# Redesigning a Minibinder for Ribosomal Protein bL9

The target is the large ribosomal subunit protein bL9 from Candidatus Magasanikbacteria.

Target sequence: MKVILLQKIPGVGDIDQVKDVADGYARNFLFPRHLAVQATQASLADLTAHKKKQTKDAERELQTAQNLAERLDGLVLELKEKASEKGQLYAAVSATKIISELKRLGYTILREQIKVPPIKEAGEYVVKIKLSHGLEATVTVIVST

Starting binder sequence: DELRLQMLQDRFEGAKQNYKVVMRLLKEEGDKKGEKEFKKEFKKLEKAMKEVEKNGVTSESYKALKREFKKFKKLVRAIMRSIPKRRRRRQ

Predicted complex (target, then binder):
């Protein structure tokens, strides 16, 4: 009989696969252990609908990530900081300050998404932000006095 | 749809932020030609955004707006690359 696997079964197949197995194996081993269900018109329709939903959800997630990357990439931030007579900032600009400024502009960025050494001098700095789906964005940070 | 419009509006807010910062930098440098060109390109982007907001997201209005976003982003990048070089020469 044909069955839909509910999990990976070594030597048989993977989750959501339709496999033709011996009737006794299905009835006496797979079904009692909840390892598979019989492939009926109803259960096959449910599987198809589930797969279609998964594909649509993945497409939406990618589109959302692409839109975020497009919005962030090329953004220019300006941070005014106090500096000494020698041009050293009294307080270094860290990733935390950049994250805070991005949040003020409506972007929630986690500490692990951004790597920047502490900024100790006025100047212009290119900062990369890691995004989902292997995407990234580049922001320009201007530290002025 | 409303989600696509909201995403475009959010992107436009980023463009307004960039306009504000970069325009101030151009004024500080005294680059009047740069100011005029930058303002002109921002006005084109603003017009394309208003068209989408007024008439909704269509294939044509979406493509036109995305083209203006791309042009504006390239101009911002070009200006930003020139500003550090100018400041270094003045030291």

Nothing here was tested in a laboratory: the structures and every effect on binding are a model's predictions.

## V21F and R24Q

The first candidate changed two residues on the binder's helix 1, V21F and R24Q. Compared with the reference, meaning the best design so far (here the starting design), it was expected to reduce affinity greatly. In the reference, Val21 packed against the target's Val76, while Arg24 formed a salt bridge with the target's Glu78, despite having the like-charged Lys80 nearby. The model could not place the candidate with confidence, so its new contacts cannot be read. Glutamine has no charge to pair with Glu78, and phenylalanine is much larger than valine; either change may have hurt, and the pair does not say which.

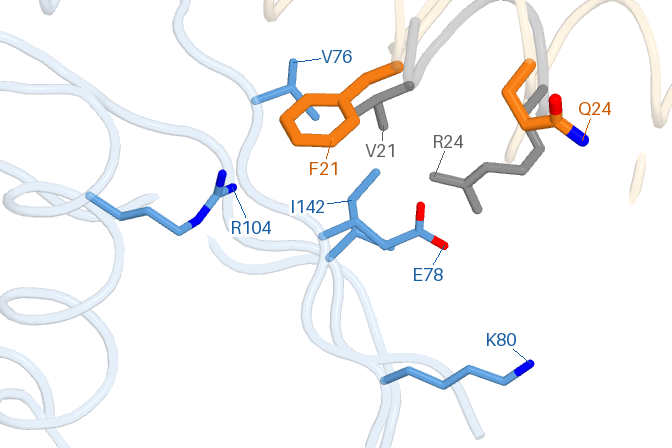
V21F and R24Q near the target's Val76, Glu78 and Lys80, with the old side chains in gray, the new ones in orange and the target's residues in blue. These views use one predicted model apiece and draw its polar contacts as dashes; the text follows the consensus of the predictions, so the two can differ.

## Q17E and I83A

The next candidate combined Q17E, on helix 1, with I83A, in the loop after helix 3. It was expected to reduce affinity greatly, and the reference stayed as it was. Gln17 had packed on the target's Leu105, whereas Ile83 had made only slight contact with the target's Glu124. Again the predicted placement was too uncertain to interpret. One possible reason is that glutamate brings a negative charge to a spot where the neutral glutamine had rested against a greasy leucine, but the loop edit was made at the same time.

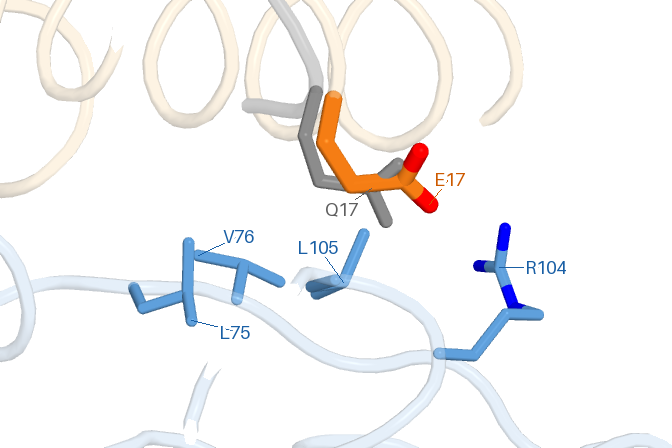
Q17E beside the target's Leu75, Val76 and Leu105.

## R24K and R77I

This candidate carried R24K on helix 1 and R77I on helix 3. It, too, was expected to reduce affinity by a large margin. In the reference, Arg24 paired with the target's Glu78 and Arg77 with the target's Asp73, both through salt bridges. No trustworthy arrangement emerged for the candidate. Lysine keeps the positive charge at position 24, but isoleucine removes it at position 77, so losing the attraction to Asp73 may have contributed. The two effects cannot be separated.

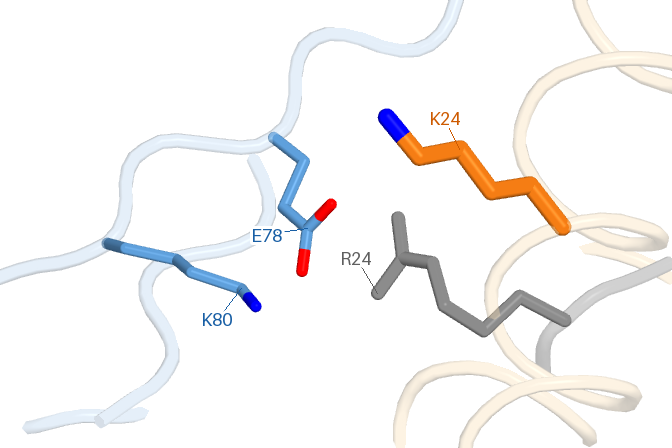
R24K beside the target's Glu78 and Lys80.

## D10G and I83V

Here D10G, on helix 1, was joined by I83V in the loop. Affinity was expected to stay about the same, so the reference was kept. Asp10 had formed a salt bridge with the target's Arg71; Gly10, with no side chain to offer, only grazed Arg71 and Tyr107. Val83 lost even the faint contact that Ile83 had made with Glu124. The salt bridge from Asp10 therefore seems to have added little to the predicted binding.

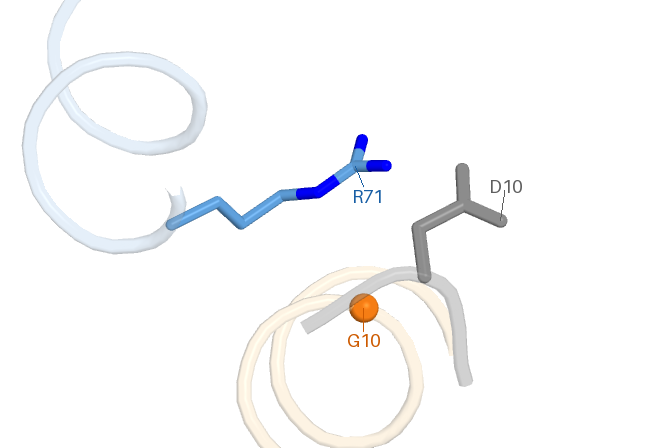
D10G beside the target's Arg71.

## Q17F and N18L

Two neighbors on helix 1 changed together, as Q17F and N18L. The candidate was expected to reduce affinity greatly. Asn18 had been a busy residue: its side chain hydrogen-bonded to the backbone of the target's Gly74 and Val76, and it also packed on Leu75 and Val76. Gln17 had packed on Leu105. The model gave no reliable pose for the replacement. Leucine cannot form side-chain hydrogen bonds, which probably mattered, though Q17F may have done harm as well.

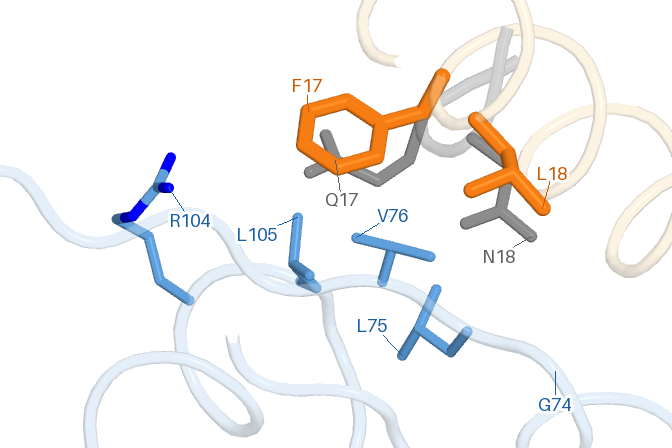
Q17F and N18L near the target's Gly74, Leu75, Val76 and Leu105.

## N18F

This candidate made a single edit, N18F, at that same helix 1 position. It was expected to reduce affinity greatly, and this time no second edit shared the blame. The side-chain hydrogen bonds from Asn18 to the backbone of the target's Gly74 and Val76 are beyond phenylalanine's chemistry, and its ring is also far bulkier. The predicted placement was again too doubtful to show new contacts, but the likely lesson is that this position needs a small polar side chain.

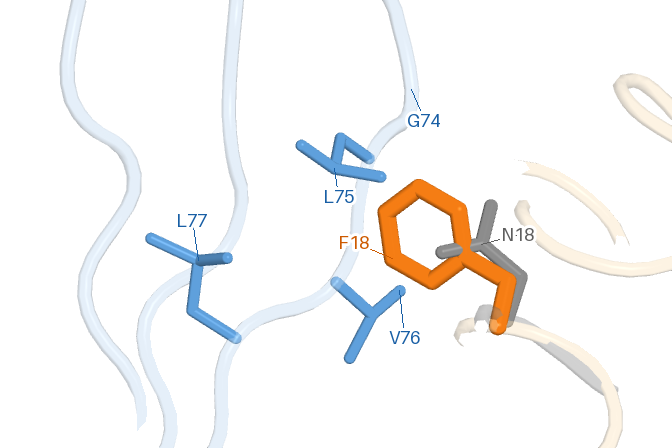
N18F, laid onto the earlier design's pose, near the target's Gly74, Leu75, Val76 and Leu77.

## R87Y

The edit R87Y fell in the binder's C-terminal loop. Affinity was expected to be essentially unchanged. Arg87 had no lasting contact with the target, while Tyr87 packed on the target's Gly123 and its backbone hydrogen-bonded to the backbone of Glu124. The contacts do not explain why this apparent gain brought no predicted benefit.

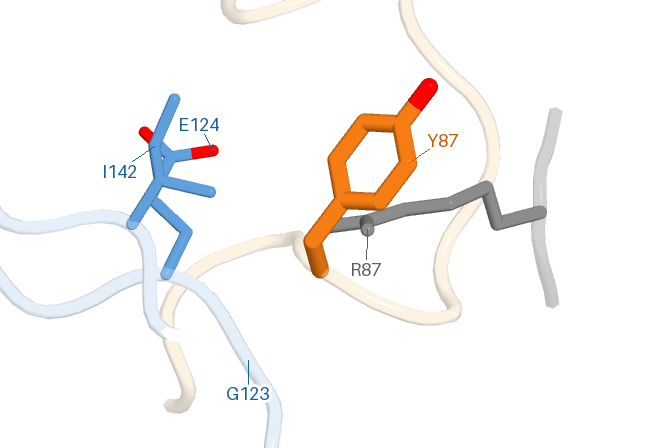
R87Y near the target's Gly123, Glu124 and Ile142, with the old binder laid onto the new pose.

## P84A

Close by in the same loop, P84A was tried alone. It was expected to reduce affinity, plainly but not drastically. Pro84 had made no steady contact with the target, and Ala84 only brushed Glu124, so contacts do not account for the loss. Proline restricts the backbone more than alanine does, and a looser loop is one possible reason.

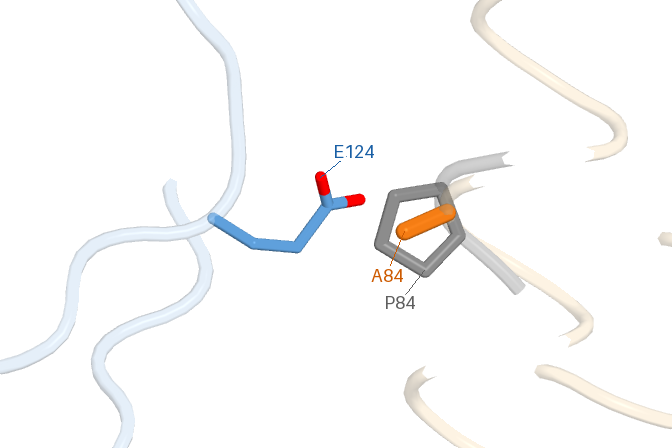
P84A beside the target's Glu124.

## Q17H

The edit Q17H returned to the middle of helix 1. It was expected to enhance affinity, and the candidate became the new reference. Gln17 had packed on the target's Leu105 alone. His17 packed on both Leu75 and Leu105, and its side chain hydrogen-bonded to the backbone of Val76. Val21 lost its packing on Val76, yet the prediction still improved. Histidine is both aromatic and polar, which probably suits a spot that offers greasy side chains next to exposed backbone.

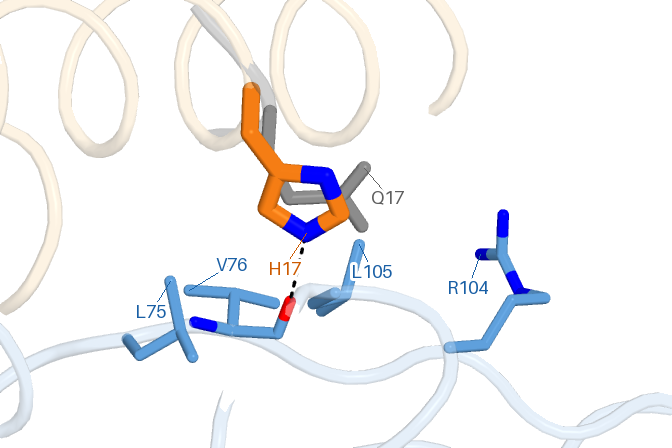
Q17H near the target's Leu75, Val76 and Leu105.

## L25A and K73H

With His17 now in the reference, a candidate paired L25A on helix 1 with K73H on helix 3. It was expected to reduce affinity. Leu25 had lightly touched the target's Glu78 and Ile142, and Ala25 reached nothing steadily. Lys73 had formed a salt bridge with the target's Asp73, whereas His73 packed on Gly74 instead. The binder's pose also shifted. Histidine is usually uncharged at neutral pH, so the lost salt bridge is a plausible cause, but L25A and the shift leave that open.

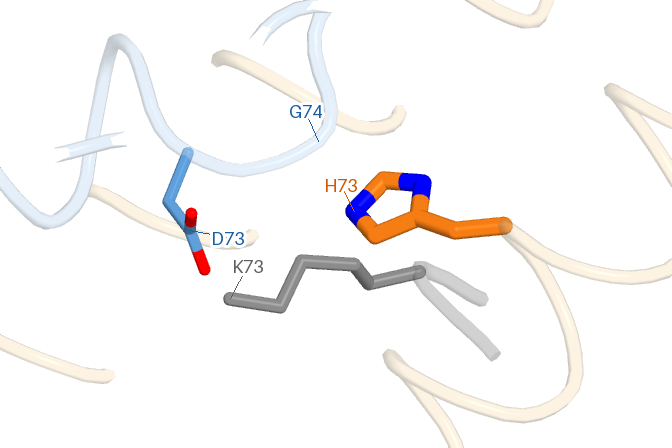
K73H beside the target's Asp73 and Gly74.

## D10T and K73R

This candidate joined D10T on helix 1 to K73R on helix 3. It was expected to reduce affinity greatly, although its contacts looked healthy. Asp10 gave up its salt bridge with the target's Arg71, but Thr10 packed on that residue. Arg73 kept the salt bridge with the target's Asp73 and added packing on Gly74. Elsewhere, the binder's Glu28 gained a salt bridge with Lys80, and Pro84 packed on Gly123. Nothing in these contacts explains so large a drop, and neither edit can be singled out.

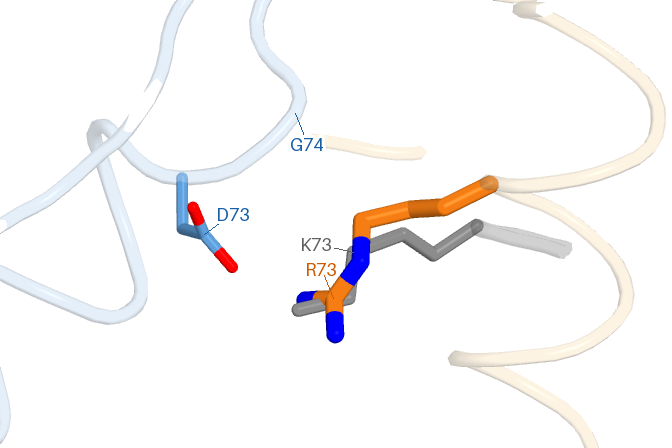
K73R beside the target's Asp73 and Gly74.

## R77K and R81K

Two arginines on helix 3 became lysines, R77K and R81K. Affinity was expected to stay about level. In this reference, Arg77 only skimmed the target's Asp73, and Arg81 only skimmed Glu124; both lysines lost even that, and the pose shifted. Since the positive charges were kept and the starting contacts were weak, it is unsurprising that little changed.

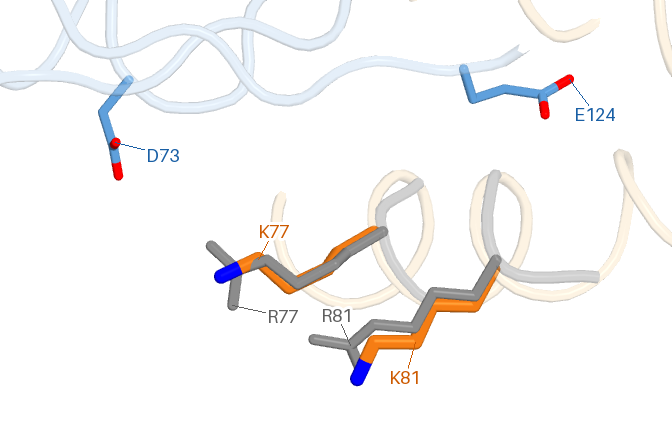
R77K and R81K near the target's Asp73 and Glu124.

## V21I and M80L

This candidate placed V21I on helix 1 and M80L on helix 3. It was expected to enhance affinity and became the new reference. Val21 had been only loosely in touch with the target's Val76 and Glu78, while Ile21 packed on both. Met80 had packed on Ile142; Leu80 packed on Val76, Thr140 and Ile142. Lys73 also gained packing on Gly74. The edits probably improved the fit of greasy side chains around Val76, but their shares of the gain cannot be told apart.

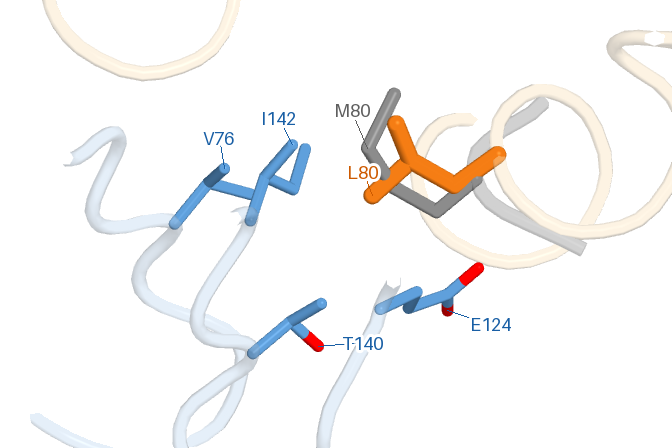
M80L near the target's Val76, Thr140 and Ile142.

## M7F

Near the start of helix 1, M7F was tested by itself. Affinity was expected to remain about the same. Met7 had packed on the target's Asn67, and Phe7 spread its contact to Glu70 and Arg71 as well. Those neighbors are charged, so a greasy ring may gain little from them.

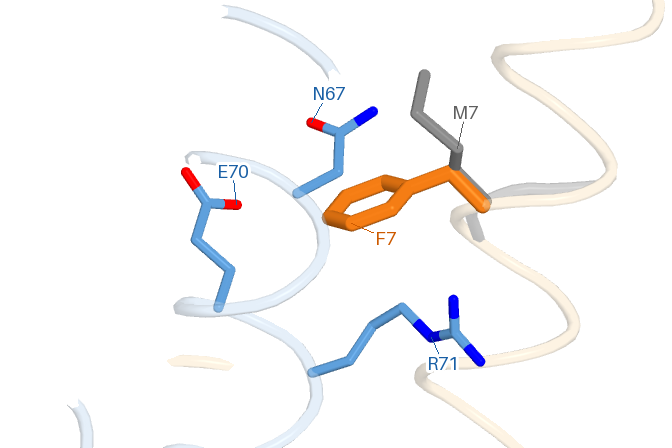
M7F near the target's Asn67, Glu70 and Arg71.

## G14Q

The edit G14Q gave helix 1 a longer side chain. No real change in affinity was expected. Gly14 had scarcely met the target's Leu75. Gln14 packed on it, and its side chain hydrogen-bonded to the backbone of Arg71 and Asp73. Meanwhile, the binder's Lys66 lost its salt bridge with Glu70, which may have offset the gain.

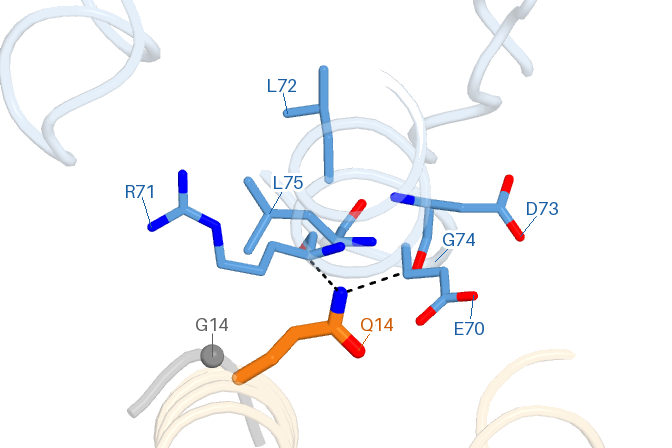
G14Q near the target's Arg71, Asp73 and Leu75.

## D10G

D10G now appeared without a partner, on the improved reference. Affinity was again expected to hold steady. Asp10 had packed on the target's Arg71, and Gly10 scarcely reached it. As before, this contact appears to carry little of the predicted binding.

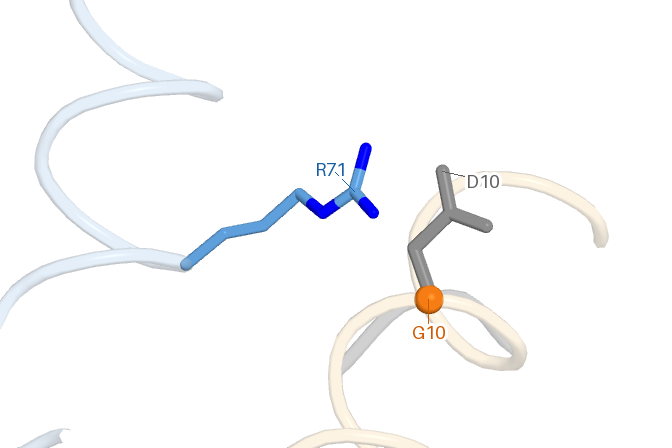
D10G beside the target's Arg71.

## D10G and K63D

The same D10G was then combined with K63D on helix 3. This pair was also expected to leave affinity about where it was. Gly10 once more lost the packing on the target's Arg71. Position 63 had no steady contact with the target before or after, so even reversing its charge seems to have mattered little.

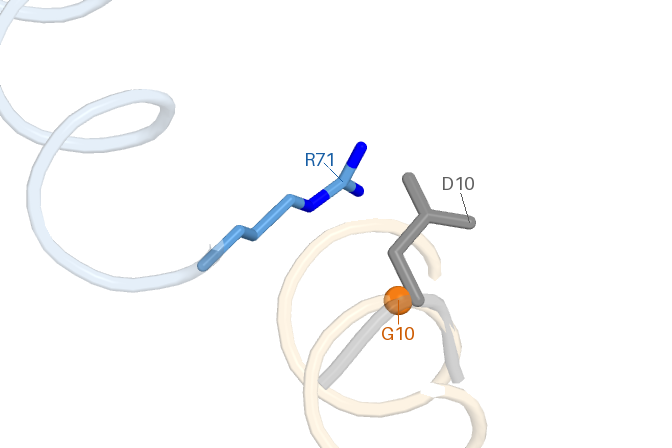
D10G, from the pair with K63D, beside the target's Arg71.

## H17N and R88Y

This candidate put H17N on helix 1 and R88Y in the C-terminal loop. It was expected to bind about as well as the reference, which was kept. Asn17 preserved the side-chain hydrogen bond to the backbone of the target's Val76 but lost the packing on Leu75 and Leu105. Arg88 had just touched Glu124; Tyr88 packed on Ala122, Gly123 and Ile142, and its backbone hydrogen-bonded with Thr145. A loss at one site may have balanced a gain at the other, though the pair cannot prove it.

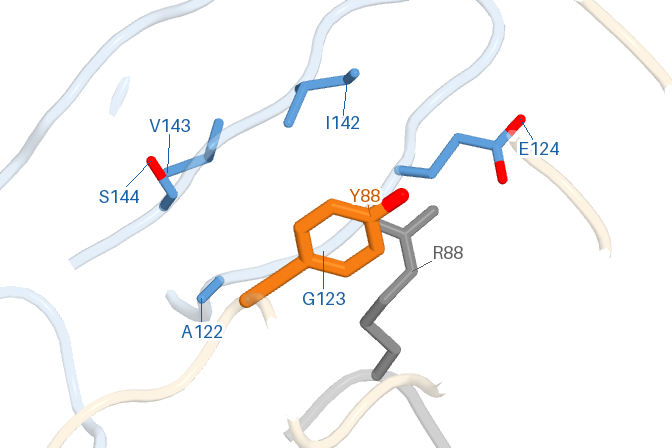
R88Y near the target's Ala122, Gly123 and Ile142, with the old binder laid onto the new pose.

## R87Y and R88K

Finally, R87Y and R88K changed adjacent loop residues. Affinity was expected to be much the same. Arg87 had no steady partner, while Tyr87 packed on the target's Ala122 and Gly123. Lys88, like Arg88, made only slight contact. Leu80 lost its packing on Ile142, which may have canceled what the tyrosine added.

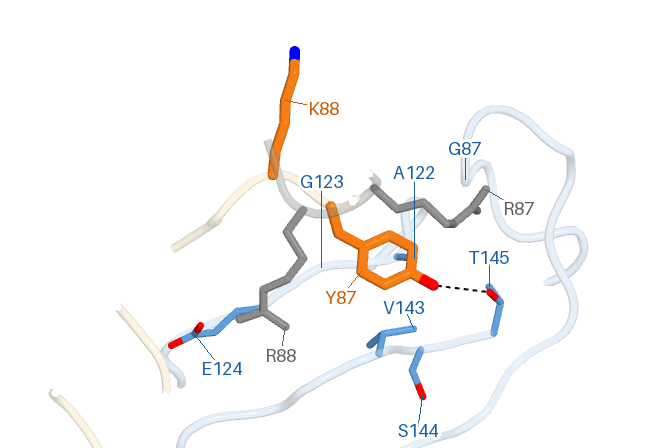
R87Y and R88K near the target's Ala122, Gly123 and Glu124.

## The final design

The best design was the one that carried Q17H, V21I and M80L. It was expected to have far higher affinity than the starting design, with a confidently predicted interface.

Final binder sequence: DELRLQMLQDRFEGAKHNYKIVMRLLKEEGDKKGEKEFKKEFKKLEKAMKEVEKNGVTSESYKALKREFKKFKKLVRAILRSIPKRRRRRQ

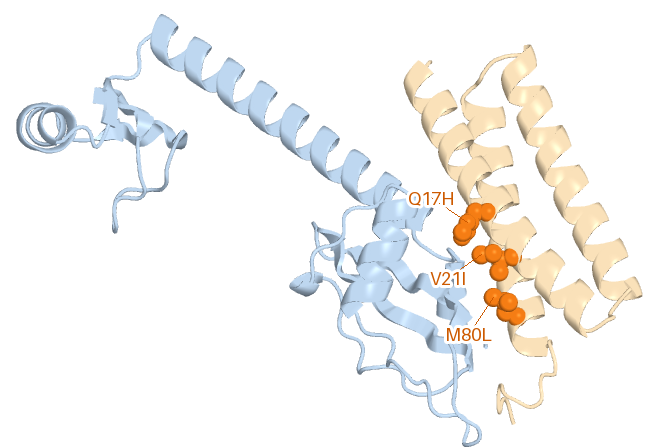
The whole final complex, with the target in pale blue, the binder in pale orange and the side chains that differ from the start as orange spheres.

## What this target wants from a binder

The predictions favor a helix 1 that reads the target's exposed backbone around Gly74 and Val76. Position 18 wants asparagine: phenylalanine alone was predicted to be far worse, and leucine fared as badly alongside Q17F. Position 17 favors histidine, which combines packing with a hydrogen bond. Asparagine may serve there too, but it was tried only with R88Y. Glutamate and phenylalanine both appeared in much weaker pairs.

Around the target's Val76, the predictions favor mid-sized greasy side chains, isoleucine at 21 and leucine at 80, though these were tested only together. Phenylalanine at 21 appeared in a poor pair.

Charge should match the target. Arg24 faces Glu78, Lys73 faces Asp73, and Arg11 and Lys66 face Glu70. Changes at 24 and 73 always came in pairs predicted to be worse, so keeping both residues is the cautious choice; 11 and 66 were never varied.

Other positions look more forgiving. Glycine at 10, phenylalanine at 7 and glutamine at 14 were all predicted to be neutral. In the loop, Pro84 is best kept, while tyrosine at 87 added contacts without a predicted gain. Above all, avoid bulky or purely greasy side chains at 18, and do not assume that more contacts mean tighter binding.